The target, the bacterial Killer protein: MIKSFRHKGLRVFFETSSTRGINAAHAPRLKRQLFALDEAKIPTDMDIPGYHLHELKGDLAGHWSIRVSGNWRMTFRFDGEDAELIDYQDYH

The starting design, an antibody Fv: VH: QVQLQQSGPRLVRPSQTLSLTCAISGDSITNDAPEWSWIRQSPSRGLEWLGRTLYEDEFVNDYAVSVKSRITVNPDTSRNQFTLQLNSVTPEDTALYYCARIYGFIPSTHAPFDYWGQGTLVTVSS VL: QSALTQPASVSGSPGQSITISCTGTSSDPRYANRVSWYQQHPDKAPKVLLYEASKRPSGVSSRFSGSKSGNTASLTISGLQAEDQADYHCSSSYRQRYWVFGGGTKLTVL

Structure prediction before any mutation:
Amino acid sequence: MIKSFRHKGLRVFFETSSTRGINAAHAPRLKRQLFALDEAKIPTDMDIPGYHLHELKGDLAGHWSIRVSGNWRMTFRFDGEDAELIDYQDYH
Amino acid sequence: QVQLQQSGPRLVRPSQTLSLTCAISGDSITNDAPEWSWIRQSPSRGLEWLGRTLYEDEFVNDYAVSVKSRITVNPDTSRNQFTLQLNSVTPEDTALYYCARIYGFIPSTHAPFDYWGQGTLVTVSS
Amino acid sequence: QSALTQPASVSGSPGQSITISCTGTSSDPRYANRVSWYQQHPDKAPKVLLYEASKRPSGVSSRFSGSKSGNTASLTISGLQAEDQADYHCSSSYRQRYWVFGGGTKLTVL
């Protein structure tokens, strides 16, 4: 279950469907990904075709990344069965 | 105004490939909000989702576990259509086949399976 | 696979209300939040009535309403009419990736 967001606009999108704080072109993809993440119990539940799941290193060690579109990524970590610190960024 | 028009043969012999086409009007197969799906219906199994294709920078597919080894869904952007191929059919694949749109995002409406094709009864027998 | 359980049949008289249940095998109550309902007349494709348990698309009569409790979603048809005689199907999804249908419910209007 999703418990917290780092990205405010993504949180508002998840809670209200408002696209004001996100790239509106990503909205269908983000909705599918957030619903999948909310149901996930372990990081590997997000190993879904097209998502390109991988574990991050360095400052985000223990966090995971999936591809939204182009260079855009959604990142998160798990605490038990809960996903937290959900973020969404353009990674050039 | 979205319409899904199905076509394909109604009789297929055992061990052959079932192939159906769903042509889309009033929407585009490269619209990234919906998913494009195949469903079948039989008296013994009711409605059964078989698989889908959707466009997320590229086409990605997901299939029901029960048919995953035998199914392919092929999008065709030039004809704005998508096909079902189900290999190695048996009489148990006899069913009424539908294509349908699954609309994934509308702020005020969010209805999956909101447009259906007319249905194609496919009989698998020798 | 996770099944959705519906009663095989229900009946009611014109003007009455009836309720059709759709119960998932998951203990997660969010499963019921994703339930959608379809009406299917003989020889016709299914038509969506409700989605996200209780939301009604434009053009669907307010006589169709939905609710949820735990892992059970319910469709209520008020002011039952003869044309409501049809099959009713519930559907839900797992991770927006896999779709499932209930076994269907035949509604008879007496």
């Amino acid at each position: 279950m999703i418990k917290s967001f780092r990205h405010k606009g993504l949180r508002v999108f998840f809670e209200t469907s408002s696209t004001r704080g996100i790239n509106a072109a990503h909205a269908p993809r983000l909705k599918r990904q957030l619903f999948a993440l909310d149901e996930a119990k372990i990081p590997t539940d997000m190993d879904i075709p097209g998502y390109h799941l991988h574990e991050l290193k360095g400052d985000l060690a223990g966090h995971w990344s999936i591809r939204v579109s182009g260079n855009w990524r959604m990142t998160f970590r798990f605490d038990g069965e809960d996903a937290e610190l959900i973020d969404y960024q353009d990674y050039h | 105004q979205v319409q899904l028009q199905q076509s394909g043969p109604r009789l297929v012999r055992p061990s052959q490939t079932l192939s159906l086409t769903c042509a889309i009007s009033g929407d585009s197969i490269t619209n990234d909000a919906p998913e494009w799906s195949w469903i079948r219906q039989s008296p013994s199994r009711g409605l059964e989702w078989l698989g889908r294709t959707l466009y997320e920078d590229e086409f990605v597919n997901d299939y029901a576990v029960s048919v995953k080894s035998r199914i392919t869904v092929n999008p065709d952007t030039s004809r704005n259509q998508f096909t079902l191929q189900l290999n190695s059919v048996t009489p148990e694949d006899t069913a009424l086949y539908y294509c349908a749109r699954i609309y994934g995002f509308i702020p005020s409406t969010h209805a999956p399976f909101d447009y259906w094709g007319q249905g194609t009864l496919v009989t698998v027998s020798s | 696979q996770s099944a959705l359980t519906q009663p095989a049949s229900v009946s009611g008289s014109p003007g009455q209300s009836i309720t059709i249940s759709c119960t998932g095998t998951s203990s997660d109550p969010r499963y019921a939040n994703r339930v959608s309902w379809y009406q299917q007349h003989p020889d016709k494709a299914p038509k969506v009535l409700l989605y996200e348990a209780s939301k009604r698309p434009s053009g669907v009569s307010s006589r169709f309403s939905g609710s949820k409790s735990g892992n059970t979603a319910s469709l209520t048809i008020s002011g039952l009419q003869a044309e409501d005689q049809a099959d009713y199907h519930c559907s839900s999804s797992y991770r927006q990736r896999y779709w499932v249908f209930g076994g269907g419910t035949k509604l008879t209007v007496l």

The site is largely helical, with a basic patch (Arg29, Lys31, Arg32 and, on a strand, Arg67), nonpolar surface (Pro28, Phe35, Ala36, Ile48, Pro49) and an acidic patch (Asp38, Glu39, Asp45). Antibody residues are marked HC (heavy chain) or LC (light chain) and numbered sequentially along each chain; unmarked residues are the target's. All structures and effects on binding here are a prediction model's presumably sensible guesses, and none has been measured.

Trial 1 changes HC alanine 33 to glutamate and HC glutamate 35 to isoleucine, and scores far below the start. HC Ala33 normally rests against Pro28 and makes a backbone hydrogen bond to Arg32, which HC Glu35 only grazes. The variant cannot be placed reliably on the target, so its contacts are unknown.

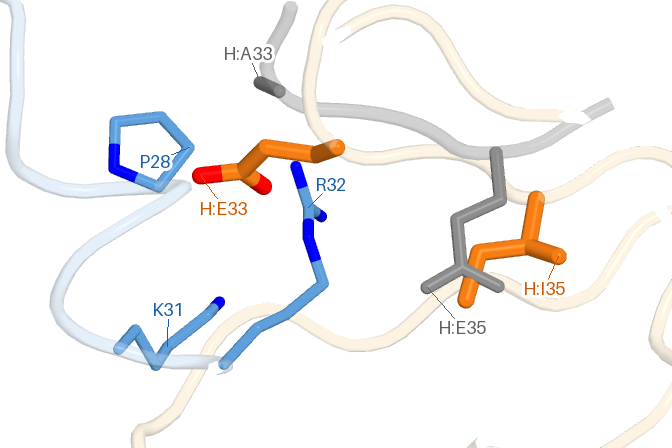
HC alanine 33 to glutamate and HC glutamate 35 to isoleucine near Pro28, Lys31 and Arg32, with old side chains gray, new ones orange and target residues blue. Dashes in these pictures mark polar contacts in a single prediction; a bond that most other predictions lack is treated as absent in the text.

Trial 2, HC glycine 104 to arginine with LC arginine 34 to glutamate, greatly underperforms the start in silico. HC Gly104 has no lasting contact, but LC Arg34 forms a salt bridge with Glu39. The new arrangement is uncertain, though an acid facing Glu39 would plausibly turn attraction into repulsion.

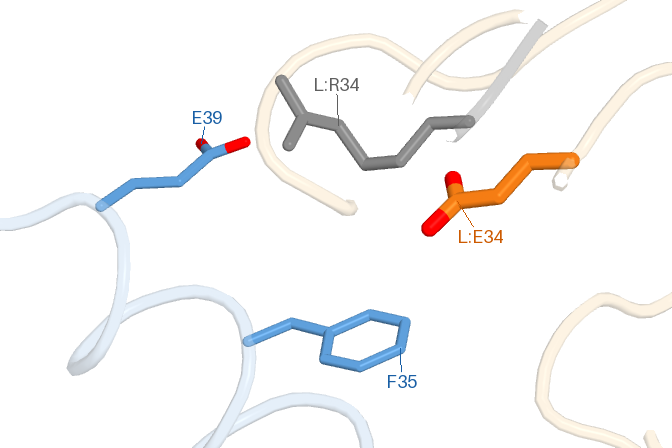
LC arginine 34 to glutamate, beside Phe35 and Glu39.

Trial 3 pairs HC alanine 33 to arginine with LC arginine 97 to asparagine, and scores far below the start. No dependable complex emerges. Arginine may crowd Pro28, while asparagine may be too short to cover Ile48 and Pro49 as LC Arg97 does.

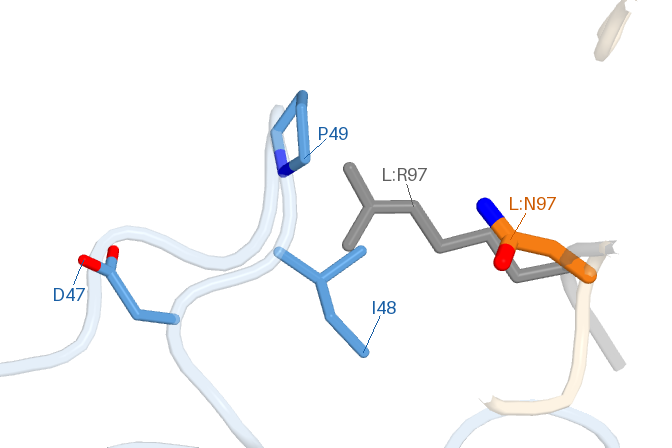
LC arginine 97 to asparagine, beside Asp47, Ile48 and Pro49.

Trial 4 changes HC glutamate 35 to lysine, LC arginine 30 to lysine and LC tyrosine 94 to aspartate. It underperforms the start by a wide margin, and its placement is unclear. LC Arg30 touches Met1 and holds Asp38 by both side chain and backbone, which lysine may not manage. The other replacements risk bringing like charges together near Arg32 and Glu39.

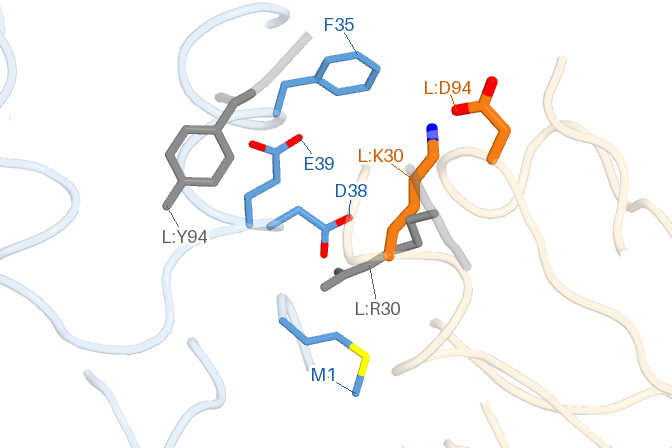
LC arginine 30 to lysine and LC tyrosine 94 to aspartate, with Met1, Asp38 and Glu39.

Trial 5, HC alanine 33 to leucine with HC phenylalanine 105 to serine, scores far below the start. It adds bulk beside Pro28 and removes a ring that lies against Lys31. The model settles on no trustworthy position for this variant.

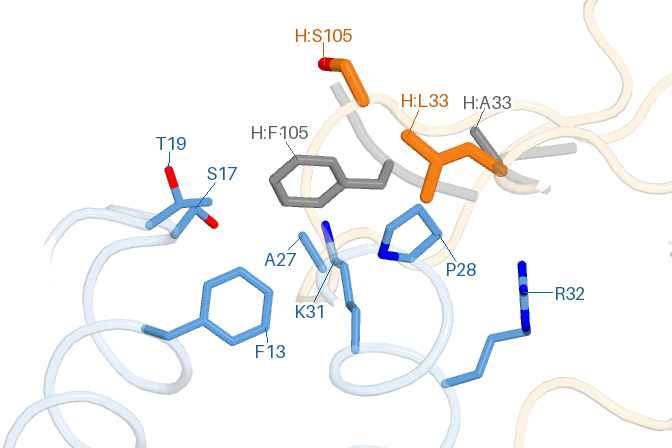
HC alanine 33 to leucine and HC phenylalanine 105 to serine, overlaid on the earlier pose near Pro28, Lys31 and Arg32.

Trial 6 changes HC aspartate 57 to leucine and underperforms the start. The aspartate forms a salt bridge with Arg67 and hydrogen bonds with Ser69 and the Gly70 backbone. The new geometry is unresolved, but a leucine side chain can make none of these bonds, which likely explains the loss.

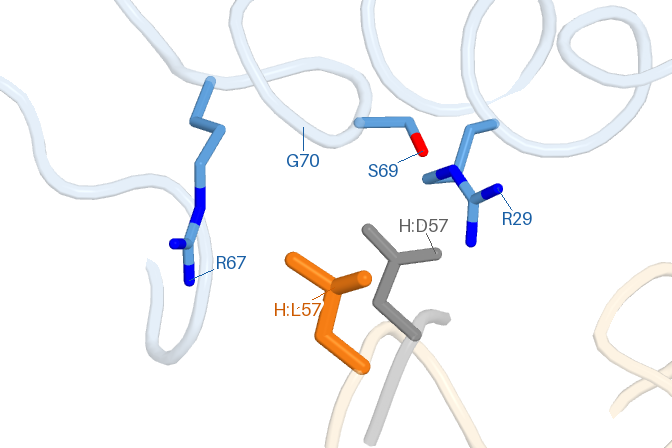
HC aspartate 57 to leucine, among Arg29, Arg67, Ser69 and Gly70.

Trial 7 changes HC glutamate 56, HC valine 60 and LC arginine 30 each to tyrosine, and scores far below the start. HC Glu56 pairs with Arg29 and Arg32, LC Arg30 pairs with Asp38, and HC Val60 skims Pro49 and Gly50. Losing complementary charge at both patches is a plausible cause, with no reliable structure to confirm it.

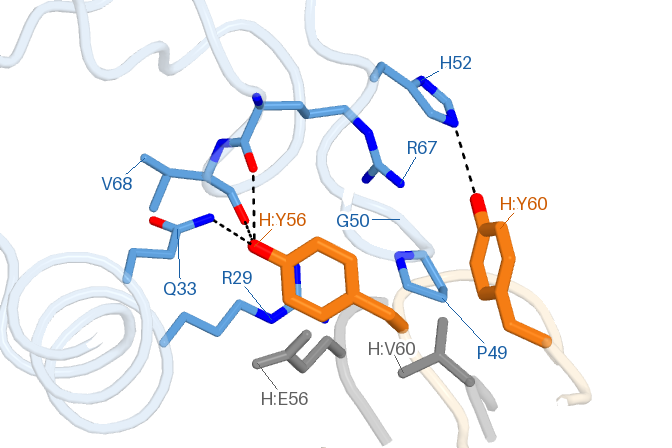
HC glutamate 56 and HC valine 60 to tyrosine, with Arg29, Pro49, Gly50 and Arg67.

Trial 8 makes one replacement, HC alanine 33 to leucine, and scores below the start. Leucine keeps the Pro28 contact and the backbone bond to Arg32, while HC Val60 gains contact with Pro49 and HC Ile106 with Lys31. These contacts do not explain the decline. The steeper fall in trial 5 suggests that HC Ser105 adds its own cost there.

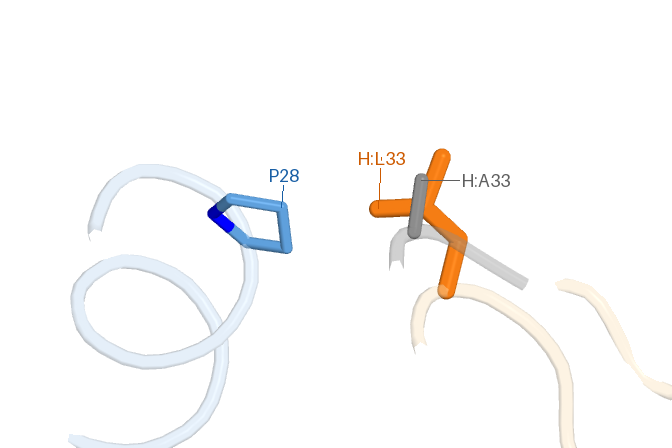
HC alanine 33 to leucine, beside Pro28.

Trial 9 combines HC aspartate 32 to glutamate, HC phenylalanine 105 to threonine and HC proline 107 to serine. It outperforms the start in silico and becomes the best design so far. HC Glu32 keeps a backbone bond to Arg32 and adds a salt bridge to Arg29, presumably through its longer reach. HC Thr105 trades ring contact with Lys31 for a backbone hydrogen bond, and HC Ser107 brushes Ser17. Elsewhere, HC Glu35 pairs with Arg32 and LC Arg30 loses its packing against Asp38. No replacement can be credited alone.

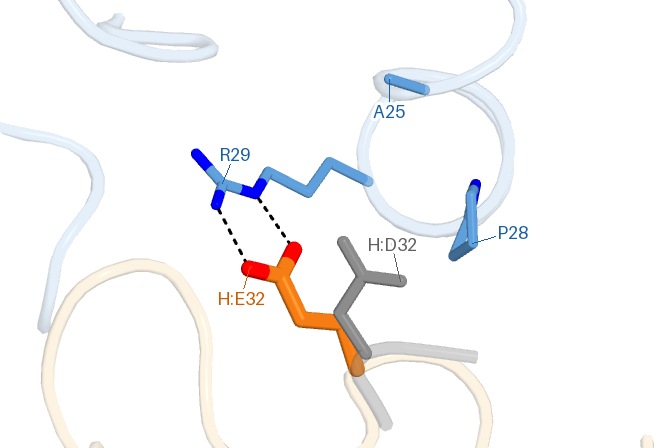
HC aspartate 32 to glutamate, near Ala25, Pro28 and Arg29.

Trial 10 changes HC aspartate 57 to tyrosine, HC histidine 110 to tyrosine and LC tyrosine 94 to arginine, and underperforms the best design so far. HC Tyr57 lies against Arg67 and Ser69 and bonds to the Gly70 backbone, but gives up aspartate's salt bridges to Arg29 and Arg67. The other two positions only graze Glu39, before and after. Together with trial 6, this suggests that charge matters at HC 57.

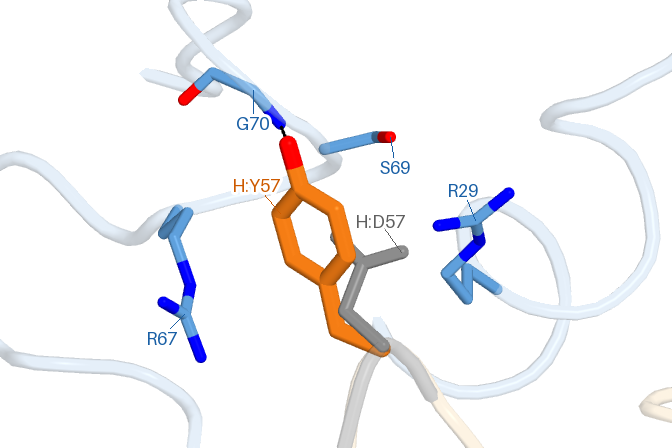
HC aspartate 57 to tyrosine, among Arg29, Arg67, Ser69 and Gly70.

Trial 11, HC isoleucine 106 to glutamate with LC arginine 95 to leucine, scores far above the best design so far, and both replacements carry forward. LC Leu95 loses arginine's salt bridge to Asp45, keeps the backbone bond to Glu39, and nestles against Glu39, Ala40 and Asp45. Even acidic residues offer carbon surface, so fit may count for more than charge here. HC Glu106 gives up isoleucine's contacts with Phe13 and Ala27 and finds no steady partner. Meanwhile LC Arg34 takes over the Asp38 salt bridge from LC Arg30, and LC Gln96 reaches Ala36. Either replacement could be behind the gain.

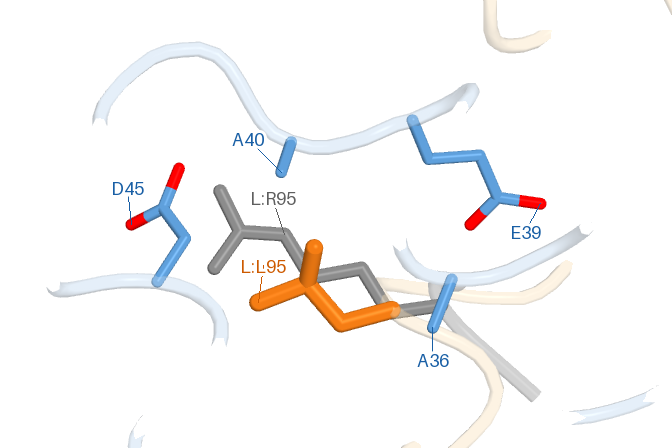
LC arginine 95 to leucine, with Ala36, Glu39, Ala40 and Asp45.

Trial 12 changes HC glutamate 35 to glutamine. It outperforms the best design so far and is kept. The salt bridge to Arg32 fades to a faint contact, while HC Asp57 gains a hydrogen bond to Ser69, and HC Glu106 and HC Ser108 gain backbone bonds to Lys31. Some LC contacts lapse, including the bridge from LC Arg34 to Asp38. A neutral side chain of similar shape may let the HC loops settle better.

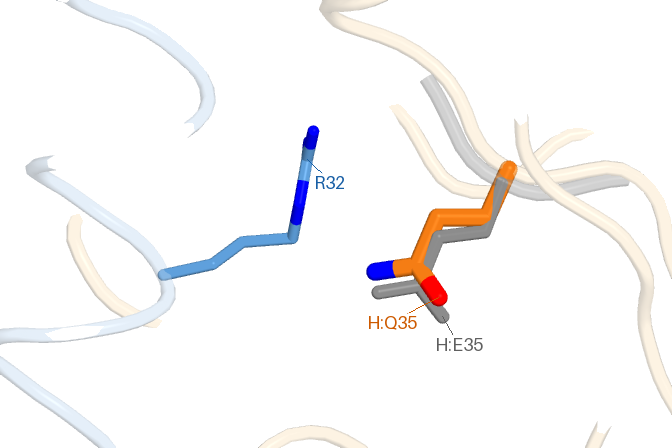
HC glutamate 35 to glutamine, beside Arg32.

Trial 13 changes HC threonine 109 to proline, HC alanine 111 to serine and LC serine 93 to threonine, and scores far below the best design so far. HC Pro109 still meets Phe35, but its neighbor HC His110 no longer does. HC Ser111 and LC Thr93 only skim Lys31 and Glu39, respectively. Proline's rigid backbone might distort the loop, though the contacts hardly account for so large a drop.

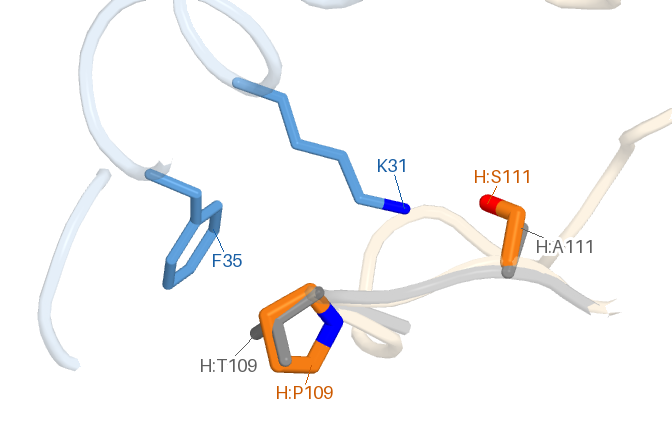
HC threonine 109 to proline and HC alanine 111 to serine, near Lys31 and Phe35.

Trial 14 combines HC alanine 33 to glutamate, LC tyrosine 94 to glutamine and LC glutamine 96 to serine. It underperforms the best design so far. HC Glu33 retains Pro28 but loses the backbone bond to Arg32, and the short LC Ser96 scarcely reaches Arg32, Phe35 and Ala36, where glutamine sits closely. LC 94 remains peripheral, and HC His110 loses its hydrogen bond to Glu39.

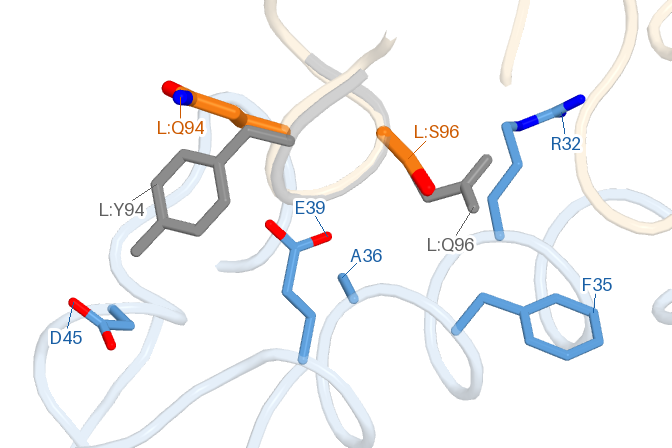
LC glutamine 96 to serine and LC tyrosine 94 to glutamine, with Arg32, Phe35, Ala36 and Glu39.

Trial 15, LC glutamine 96 to phenylalanine, scores far below the best design so far. The ring keeps contact with Arg32 but loses Phe35 and Ala36. Since serine also loses its hold there, this spot appears to suit a slender, flexible side chain with some reach.

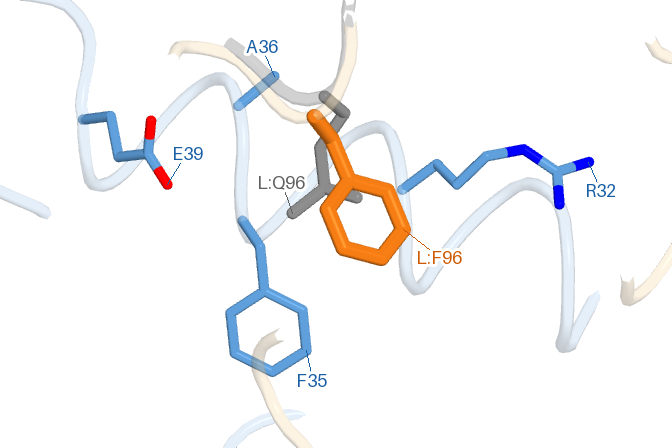
LC glutamine 96 to phenylalanine, with Arg32, Phe35, Ala36 and Glu39.

Trial 16 changes HC leucine 54 to glycine, LC aspartate 28 to lysine and LC arginine 97 to aspartate, and heavily underperforms the best design so far. The complex is too uncertain to read. The replacements remove side chains resting on Arg32 and Ile48 and may put positive charge near Lys41, any of which could contribute.

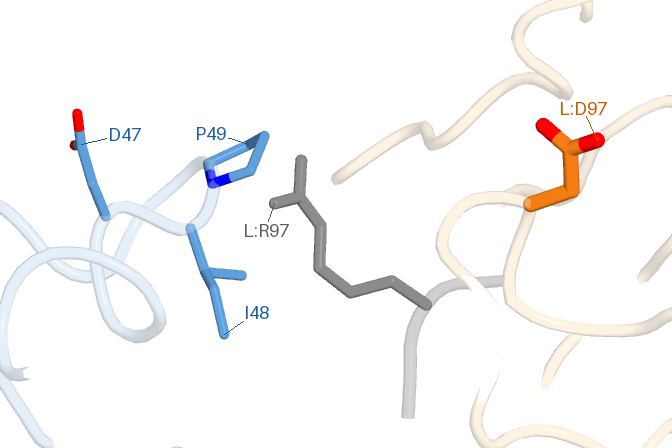
LC arginine 97 to aspartate, overlaid on the earlier pose near Asp47, Ile48 and Pro49.

The best design overall is that of trial 12, which scores far above the start and has a confidently predicted interface. It carries HC Glu32, HC Gln35, HC Thr105, HC Glu106, HC Ser107 and LC Leu95: VH: QVQLQQSGPRLVRPSQTLSLTCAISGDSITNEAPQWSWIRQSPSRGLEWLGRTLYEDEFVNDYAVSVKSRITVNPDTSRNQFTLQLNSVTPEDTALYYCARIYGTESSTHAPFDYWGQGTLVTVSS VL: QSALTQPASVSGSPGQSITISCTGTSSDPRYANRVSWYQQHPDKAPKVLLYEASKRPSGVSSRFSGSKSGNTASLTISGLQAEDQADYHCSSSYLQRYWVFGGGTKLTVL

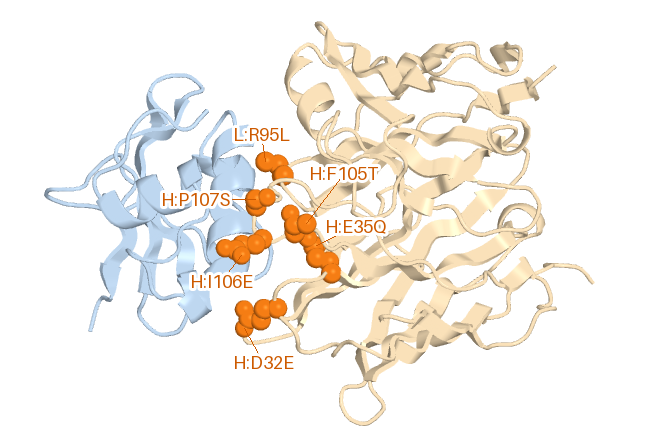
The final complex, with the target pale blue, the antibody pale orange and side chains that differ from the start as orange spheres.

Against this target, the predictions favor acids at HC 32, 56 and 57 facing Arg29, Arg32 and Arg67, a small alanine at HC 33 beside Pro28, and glutamine over glutamate at HC 35. In the middle of the site, HC 106 and 108 make backbone bonds to Lys31, HC Leu54 rests on Arg32, and HC Thr109, HC His110 and LC Gln96 gather around Phe35. At the acidic patch, the favored design keeps arginines at LC 30 and 34 but fits leucine at LC 95, with LC Arg97 lying along Ile48.

The predictions argue against bulk at HC 33, an uncharged side chain at HC 57 and phenylalanine at LC 96. Less directly, they also disfavor reversing the charge of LC Arg34 or LC Arg97. Not every salt bridge needs preserving, since the designs that give them up at HC 35 and LC 95 score above their predecessors.